# Fitting a nanobody to a phospholipase D-like domain

A site built from β-strands and loops poses a mixed chemical problem. Its nonpolar side chains offer surface to bury, but any polar group covered along with them gives up water and needs a new hydrogen-bonding partner. The site considered here belongs to a phospholipase D-like domain-containing protein from Bacteroidota, and the sequence used may be just one domain of it. The binder was a 121-residue nanobody. All structures and binding outcomes below were computed, and none was measured.

Target sequence: MAKFLNTTGVSYHLEELIKNTKDKLILISPYLQFTDRIKEHLTNLNIQKKDIRIVYRENKLHFEENNWLESQIGIRTSLCKNLHAKCYINENEAIITSMNLYEFSQQNNNEMGVYISKAL

Starting nanobody: QVQLVESGGGLVQAGGSLRLSCTASGYISSFIQVAWYRQAPGKERELVAAILLLGDTDYADSVKGRFTISRDNTKNTVSLQMDSLKPEDTAVYYCNAKRVDLREYPLLQFWGQGTQVTVSS

Backbone model:
């Protein structure tokens, strides 16, 4: 099933998608800036040995985010040249959106997305 | 398993137009990003235009206002309309598509074989 999301909807469902990950989480975003809340969720998943993979665009990772990611031994990161897509996926759900991960906490009212879930 | 096929290249006079098409063996709508790249002899392959699954587009500065990328899910194609062509647009043009893969590699890329565009002065 698919559901259209406005900015608030994308922010809410993205956090829930991360929290509800049972096995594998894939975050695809050209720009990365993690809120403390997102870092907490990712840290909890990493401690539980979940498979976390993050794909971002070359030269778009700020120093602070890079240091945090390097401290997360189990999180796998990859660079993708000319990446423009923003997509957040676990084993049951996906969000395709205009919103970069760092914009998760931004007050940008123009973001939108599509939430997709497996039929249960 | 995924094949991308480019078409529409050829020889054209400066100021002329060409339309490139990229067709996928699967659904073009299964890709989160489809793009056109070009490579001139002795140069690195460079991004020309990209279209995202939700319809957002982006262009290299050198082609803005002259080139238009579009997707037609009914025809299962991504096209590049090239207007006001210049000799410096001469290159092999490649279709590139990115798809999420949940197994070993989170983001797979596929390349076409390329189509030659030659712009004579």
């Amino acid at each position: 099933m698919a559901k259209f999301l406005n900015t608030t909807g994308v922010s809410y469902h993205l956090e829930e998608l991360i929290k509800n990950t049972k096995d594998k989480l894939i975050l695809i975003s050209p720009y990365l800036q993690f809120t403390d809340r997102i870092k907490e969720h990712l840290t909890n998943l990493n401690i539980q040995k979940k498979d976390i993979r993050i794909v971002y665009r070359e030269n778009k990772l700020h120093f602070e985010e890079n240091n945090w990611l390097e401290s997360q031994i189990g999180i796998r990161t990859s660079l993708c040249k000319n990446l423009h897509a923003k997509c957040y996926i676990n084993e049951n759900e996906a969000i395709i959106t205009s919103m970069n991960l760092y914009e998760f906490s931004q007050q940008n009212n123009n973001e939108m997305g599509v939430y997709i879930s497996k039929a249960l | 398993q995924v094949q991308l096929v480019e078409s529409g290249g050829g020889l054209v006079q400066a100021g002329g137009s060409l339309r490139l098409s990229c067709t996928a063996s699967g659904y073009i709508s299964s890709f989160i990003q489809v793009a056109w790249y070009r490579q001139a002899p002795g140069k690195e392959r460079e991004l020309v235009a990209a279209i995202l699954l939700l319809g957002d587009t982006d262009y290299a500065d050198s082609v803005k206002g002259r080139f238009t990328i579009s997707r037609d899910n009914t025809k299962n194609t991504v096209s590049l309309q090239m207007d006001s062509l210049k000799p410096e647009d001469t290159a092999v043009y490649y279709c590139n598509a990115k798809r999420v893969d949940l197994r070993e590699y989170p983001l797979l890329q596929f390349w076409g074989q390329g189509t030659q565009v030659t712009v004579s002065s």

Residues are numbered sequentially along each chain, not by an antibody convention. In the starting model, the nanobody's CDR1, CDR2 and framework gathered around the target loop containing Asn82, His84 and Ala85. CDR2 also reached the target's strand residues Ile96, Thr97 and Val114, while CDR3 lay across Ile26, Val55, Cys80 and Ile89. Each mutation was made in the nanobody, and each mutant was compared with the incumbent, the best design up to that point.

## Leu52Arg

Leu52Arg was predicted to weaken binding greatly. Leu52, in CDR2, had packed against the target's His84 and Ala85, and the mutant could not be placed reliably. A long, charged side chain was probably a poor substitute for a compact hydrocarbon against this loop.

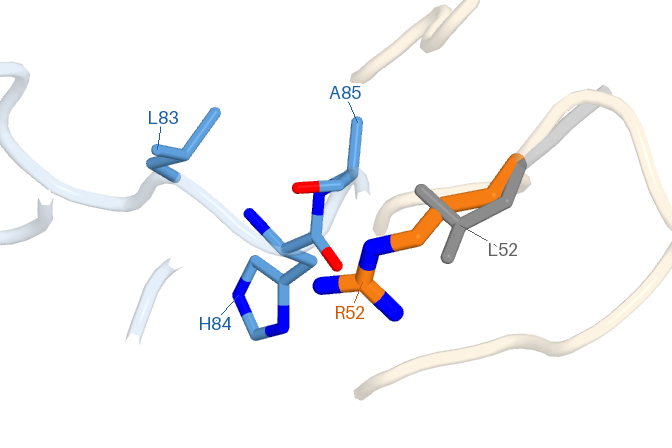
Leu52Arg, laid onto the earlier design's pose beside target Leu83, His84 and Ala85, with the old side chain gray, the new one orange and target residues blue. Throughout, dashed lines are the polar contacts of just the one model drawn; the text follows the consensus of the predictions, so the two can differ.

## Val100Leu

With Val100Leu, predicted binding was sharply reduced. The CDR3 valine had rested on target Ile89, but the leucine mutant gave no dependable model of the complex. Both residues are nonpolar, so the likelier difficulty was leucine's extra length or different branching.

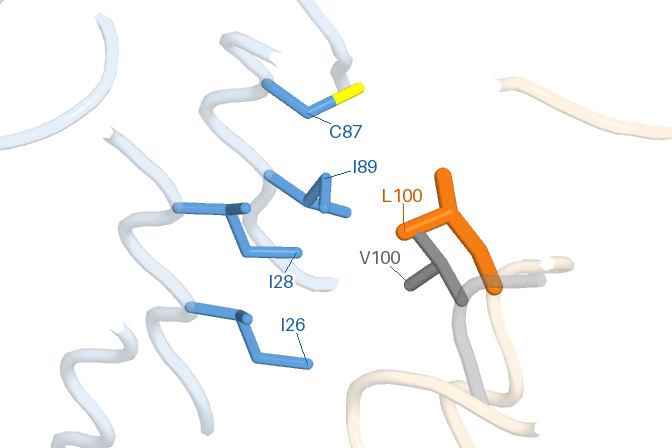
Val100Leu near target Ile26, Ile28, Cys87 and Ile89.

## Ile32Asp

The Ile32Asp mutant underperformed badly in silico. Ile32, in CDR1, had packed on target Ala85, and with aspartate the binding mode became uncertain. A carboxylate is costly to strip of water, and an alanine methyl group would offer it nothing in return.

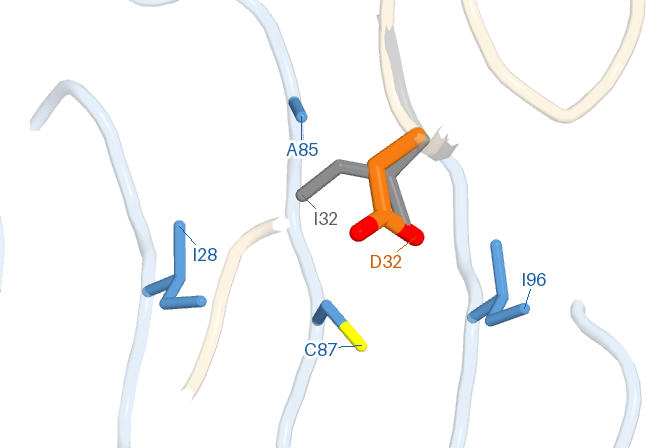
Ile32Asp, laid onto the earlier design's pose, with target Ile28, Ala85, Cys87 and Ile96.

## Ile32Leu

Ile32Leu reduced predicted binding, though less severely than aspartate had. Again no trustworthy arrangement replaced the contact with target Ala85. Leucine has the same composition as isoleucine but branches one carbon farther from the backbone, which suggested that this position depended on shape as well as hydrophobicity.

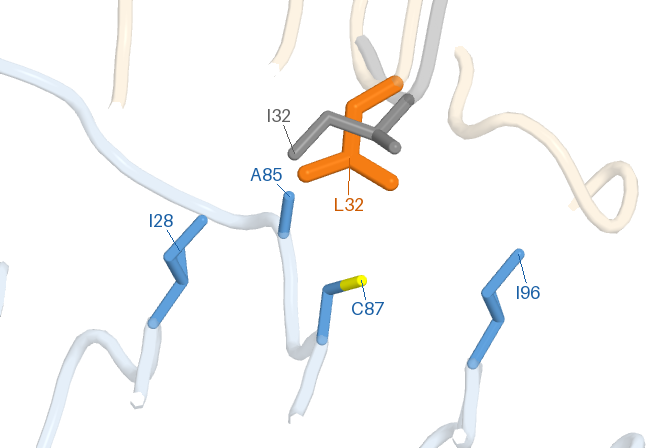
Ile32Leu amid target Ile28, Ala85, Cys87 and Ile96.

## Leu52Ile

Predicted binding was essentially unchanged by Leu52Ile. Isoleucine packed on target His84 and Ala85 just as leucine had, so this position apparently accepted either branching pattern. With nothing gained, the incumbent kept Leu52.

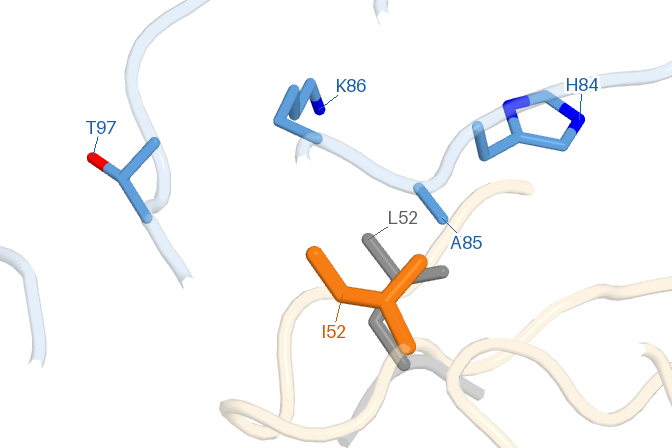
Leu52Ile beside target His84, Ala85, Lys86 and Thr97.

## Gln33Trp

Gln33Trp was predicted to weaken binding severely. The CDR1 glutamine had hydrogen-bonded to the backbone of target Asn82, His84 and Ala85 while packing on His84, whereas the mutant's placement was unresolved. A glutamine amide both donates and accepts hydrogen bonds. The bulky indole, with only an NH donor, probably could not serve the loop in the same way.

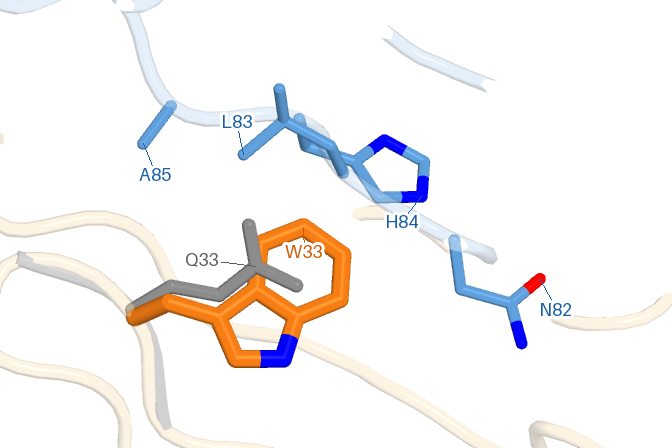
Gln33Trp, laid onto the earlier design's pose, with target Asn82, Leu83, His84 and Ala85.

## Leu52His

Leu52His fell far below the incumbent in silico. No convincing complex emerged to replace leucine's packing on target His84 and Ala85. Taken with the arginine and isoleucine mutants, this implied a preference for a medium-sized aliphatic side chain over a polar ring or a charge.

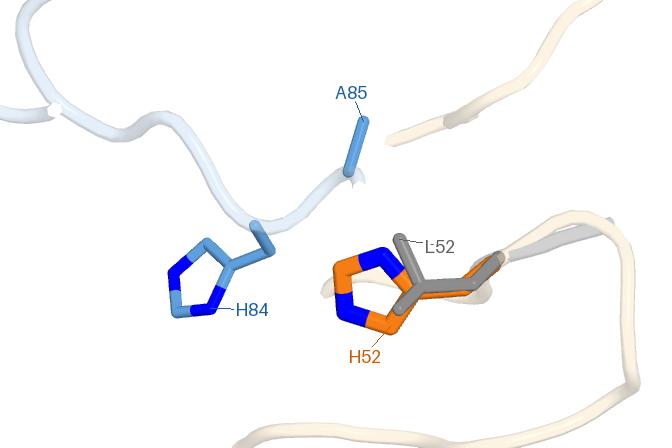
Leu52His next to target His84 and Ala85.

## Leu107Val

Leu107Val left predicted binding about level. In CDR3, leucine had packed on target Cys80, whereas valine met Ile28 and Val55. One nonpolar contact surface seemed to compensate for the other, and Leu107 was retained.

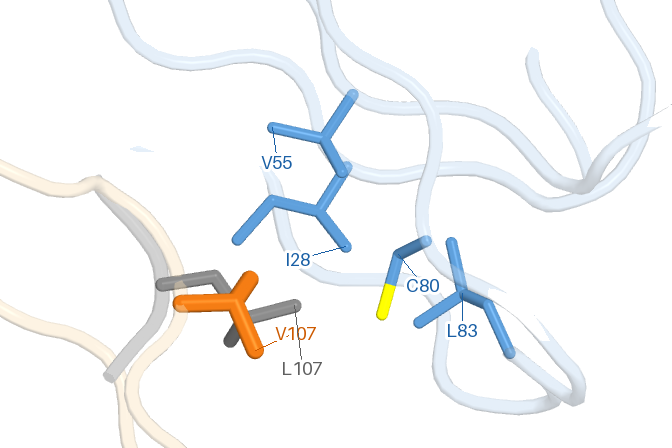
Leu107Val among target Ile28, Val55, Cys80 and Leu83.

## Pro106Val

The Pro106Val mutant outperformed the incumbent in silico and replaced it. Pro106, in CDR3, had packed on target Ile26, Arg53 and Val55, yet valine only grazed Ile26 and Arg53. The nanobody's Leu102 also lost its packing on Ile26 and its backbone hydrogen bond to target Lys24.

The gain appeared next door, where the nanobody's Tyr105 now packed on target Lys24, Ile26 and Ile89. Proline's ring restricts the backbone, so removing it may have let CDR3 bring the tyrosine onto the strands. A mutation can evidently help through its neighbor while making less contact itself.

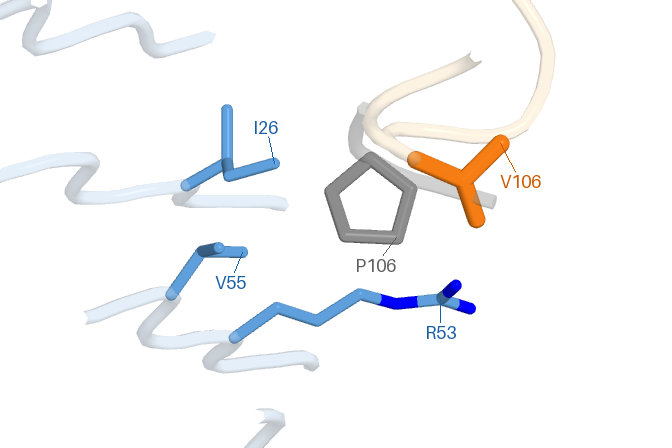
Pro106Val with target Ile26, Arg53 and Val55.

## Tyr105Ser

Tyr105Ser, made in the new incumbent, was predicted to weaken binding. Tyrosine had packed on target Lys24, Ile26, Ile89 and Asn90 and hydrogen-bonded to the backbone of Asn90 and Glu91. Serine instead bonded to target Asp51 and, through its backbone, to Arg53, while the nanobody's Val100 picked up Ile26. These contacts apparently could not make up for a broad ring with a hydroxyl at its tip.

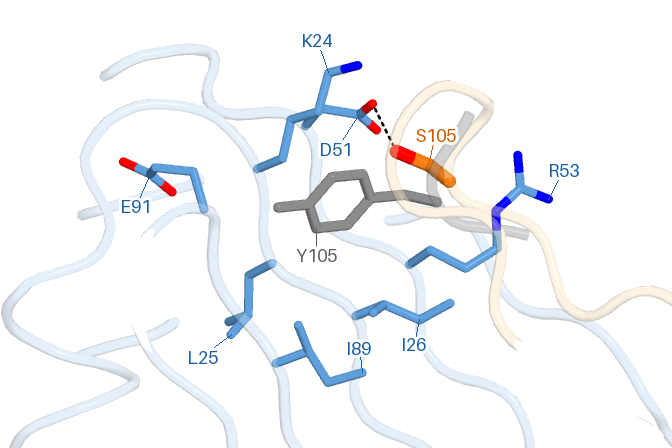
Tyr105Ser with target Lys24, Leu25, Ile26, Asp51, Arg53, Ile89 and Glu91.

## Leu54Met

Predicted binding was reduced by Leu54Met. Both side chains packed from CDR2 onto target Ile96 and Val114, so the contacts did not explain the difference. Methionine's greater flexibility may have made it more costly to hold in place.

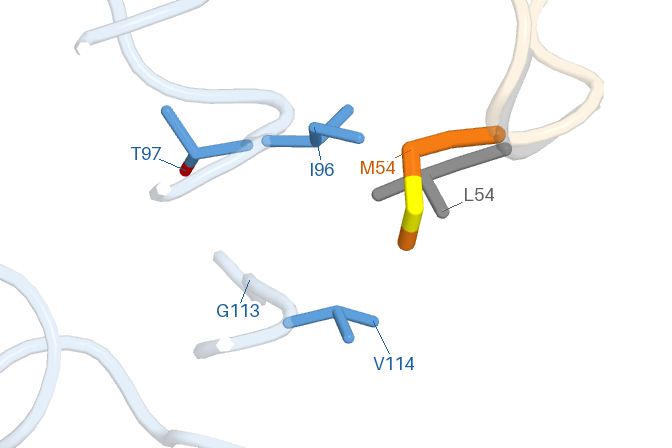
Leu54Met against target Ile96, Thr97, Gly113 and Val114.

## Gln109Leu

Gln109Leu underperformed in silico. At this CDR3 position, glutamine and leucine alike only brushed target Cys80, leaving the cause unclear. The added hydrophobicity brought no new packing.

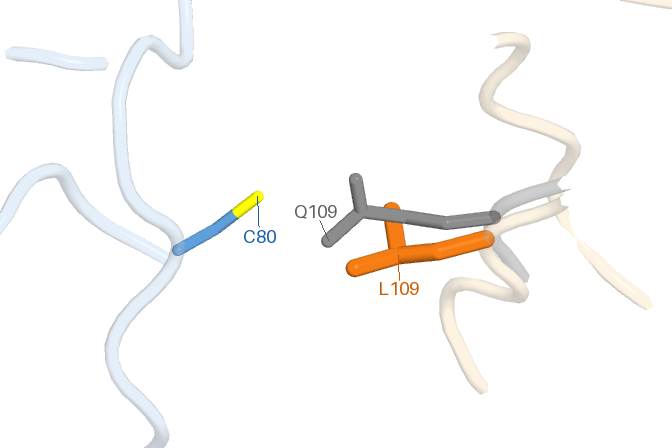
Gln109Leu near target Cys80.

## Tyr105Asn

A large drop in predicted binding followed Tyr105Asn. Tyrosine had spanned the target from Lys24 and Ile26 to Ile89 and the Asn90 and Glu91 backbone, while the mutant had no well-defined position. Like serine, asparagine was probably too small to cover that surface, although size did not explain why it fared worse.

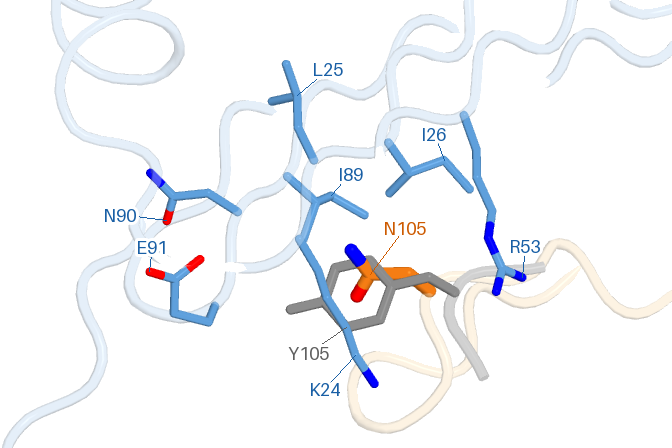
Tyr105Asn with target Lys24, Leu25, Ile26, Arg53, Ile89, Asn90 and Glu91.

## Leu102Asp

Leu102Asp was predicted to weaken binding markedly. This CDR3 leucine had covered target Ile89, and the aspartate mutant yielded no credible complex. Exchanging nonpolar packing for a charge beside an isoleucine was the likely cost.

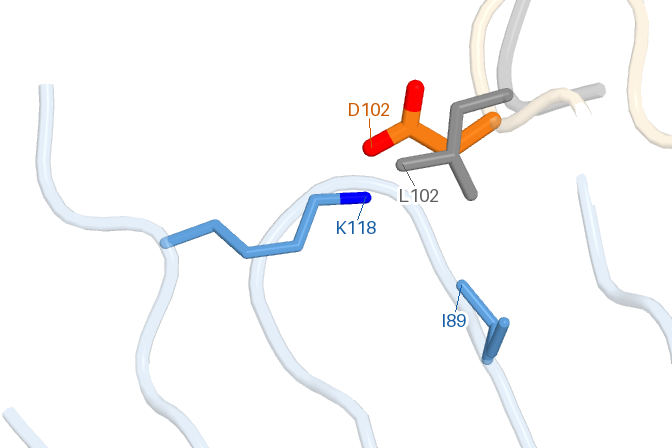
Leu102Asp with target Ile89 and Lys118.

## Lys98Leu

Lys98Leu was predicted to strengthen binding, and the mutant, which also carried Val106, became the incumbent. Lysine and leucine both packed from CDR3 on target Cys80, but leucine did so without bringing a charge to a largely nonpolar partner. Elsewhere, the nanobody's Ile32 gained target Cys87, and its Leu107 gained Ile28 and Val55. Removing the charge may have allowed CDR1 and CDR3 to settle closer to the strands.

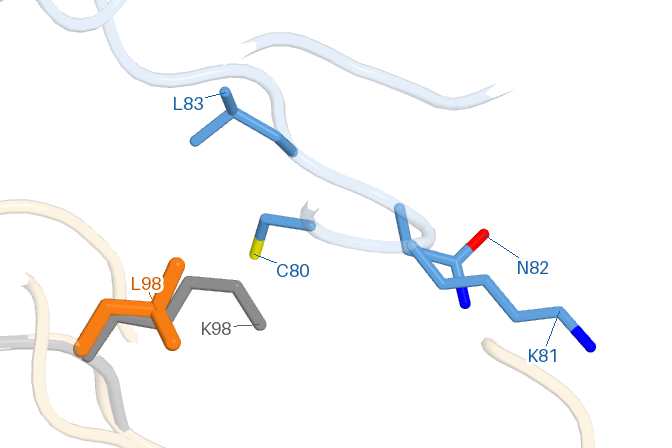
Lys98Leu beside target Cys80, Lys81, Asn82 and Leu83.

## Leu53Ile

Leu53Ile made no appreciable difference to predicted binding. Either CDR2 side chain packed on target Ile96. The nanobody's Ile32 lost target Cys87 and its Leu107 lost Ile28, suggesting that those contacts were not individually decisive. Leu53 stayed.

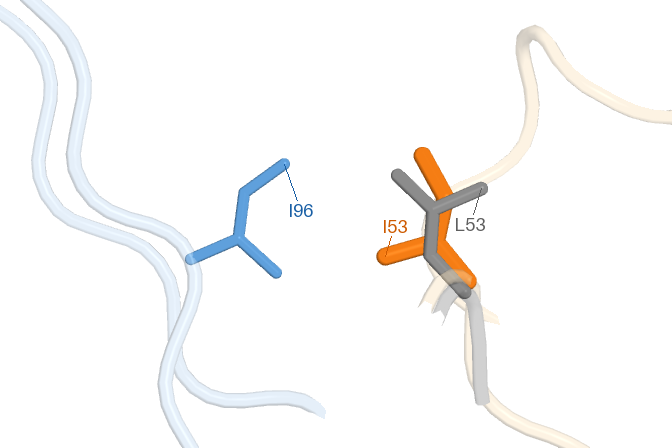
Leu53Ile against target Ile96.

## Tyr105Ala

With Tyr105Ala, predicted binding was reduced. In this incumbent, tyrosine had packed on target Lys24, Leu25, Ile26, Ile89 and Asn90 and bonded to the Asn90 and Glu91 backbone. Alanine kept only the Lys24 packing and formed a backbone hydrogen bond to target Arg53, while the nanobody's Leu107 lost Ile28. All the smaller replacements, polar or not, thus pointed to the value of tyrosine's reach, though none separated the ring's contribution from the hydroxyl's.

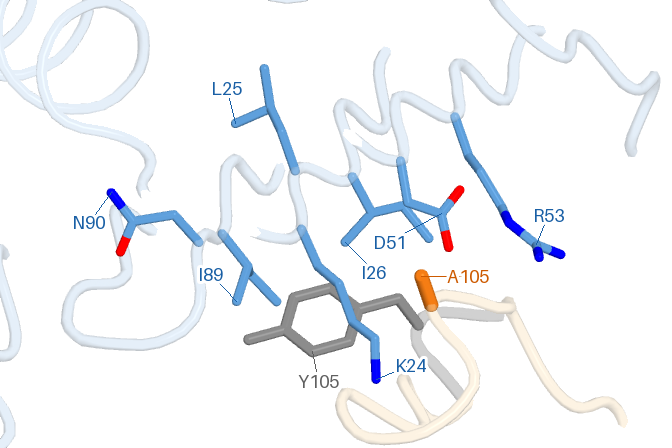
Tyr105Ala with target Lys24, Leu25, Ile26, Asp51, Arg53, Ile89 and Asn90.

## Val100Phe

The Val100Phe mutant underperformed by a wide margin in silico. Phenylalanine reached target Ile26 and Ile28 in addition to valine's partner, Ile89, and the nanobody's Glu104 gained a backbone hydrogen bond to target Arg53. However, the nanobody's Ile32, Leu102 and Tyr105 lost their packing on target Ile28, Ile89 and Leu25, respectively. As with leucine here, a larger side chain seemed not to fit, and the ring probably made its contacts at its neighbors' expense.

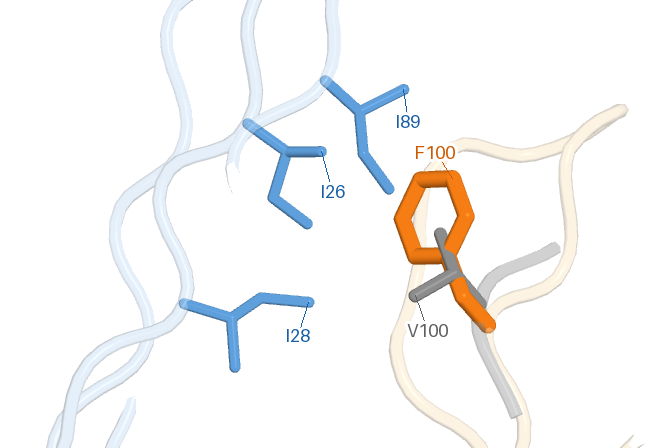
Val100Phe against target Ile26, Ile28 and Ile89.

## The resulting design

The best design was Lys98Leu + Pro106Val. Its predicted binding was greatly improved over the start, although the modelled interface carried only moderate confidence.

Final nanobody: QVQLVESGGGLVQAGGSLRLSCTASGYISSFIQVAWYRQAPGKERELVAAILLLGDTDYADSVKGRFTISRDNTKNTVSLQMDSLKPEDTAVYYCNALRVDLREYVLLQFWGQGTQVTVSS

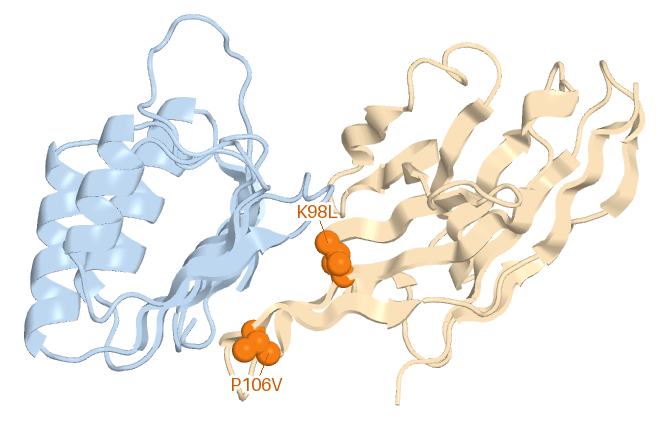
The whole final complex, with the target pale blue, the nanobody pale orange and the side chains of Leu98 and Val106 as orange spheres.

## What this target wants from a binder

At the target loop from Asn82 to Ala85, the predictions favored hydrogen-bonding partners flanked by aliphatic packing. The nanobody's Gln33 bonded to the loop backbone, and leucine or isoleucine at position 52 lay against it. Nanobody Tyr37 and Asp58 bonded to target Asn82 and His84, respectively, but were never varied.

On the target's strands, the predictions favored nonpolar side chains of closely matched size. The nanobody supplied Ile32 against Ile28 and Cys87, Leu98 against Cys80, and Val100 with Leu102 against Ile89. Leu54 covered target Ile96 and Val114, and nanobody positions 53 and 107 tolerated a similar aliphatic residue. The broad patch around target Lys24, Ile26 and Ile89 was best served by the nanobody's Tyr105, which engaged it once valine had replaced proline at 106.

The predictions disfavored charge at nanobody positions 32, 52, 98 and 102, histidine at 52, tryptophan at 33, larger side chains at 100 and small ones at 105. Hydrophobicity alone was not enough, since leucine at 32 or 109 and methionine at 54 each reduced predicted binding.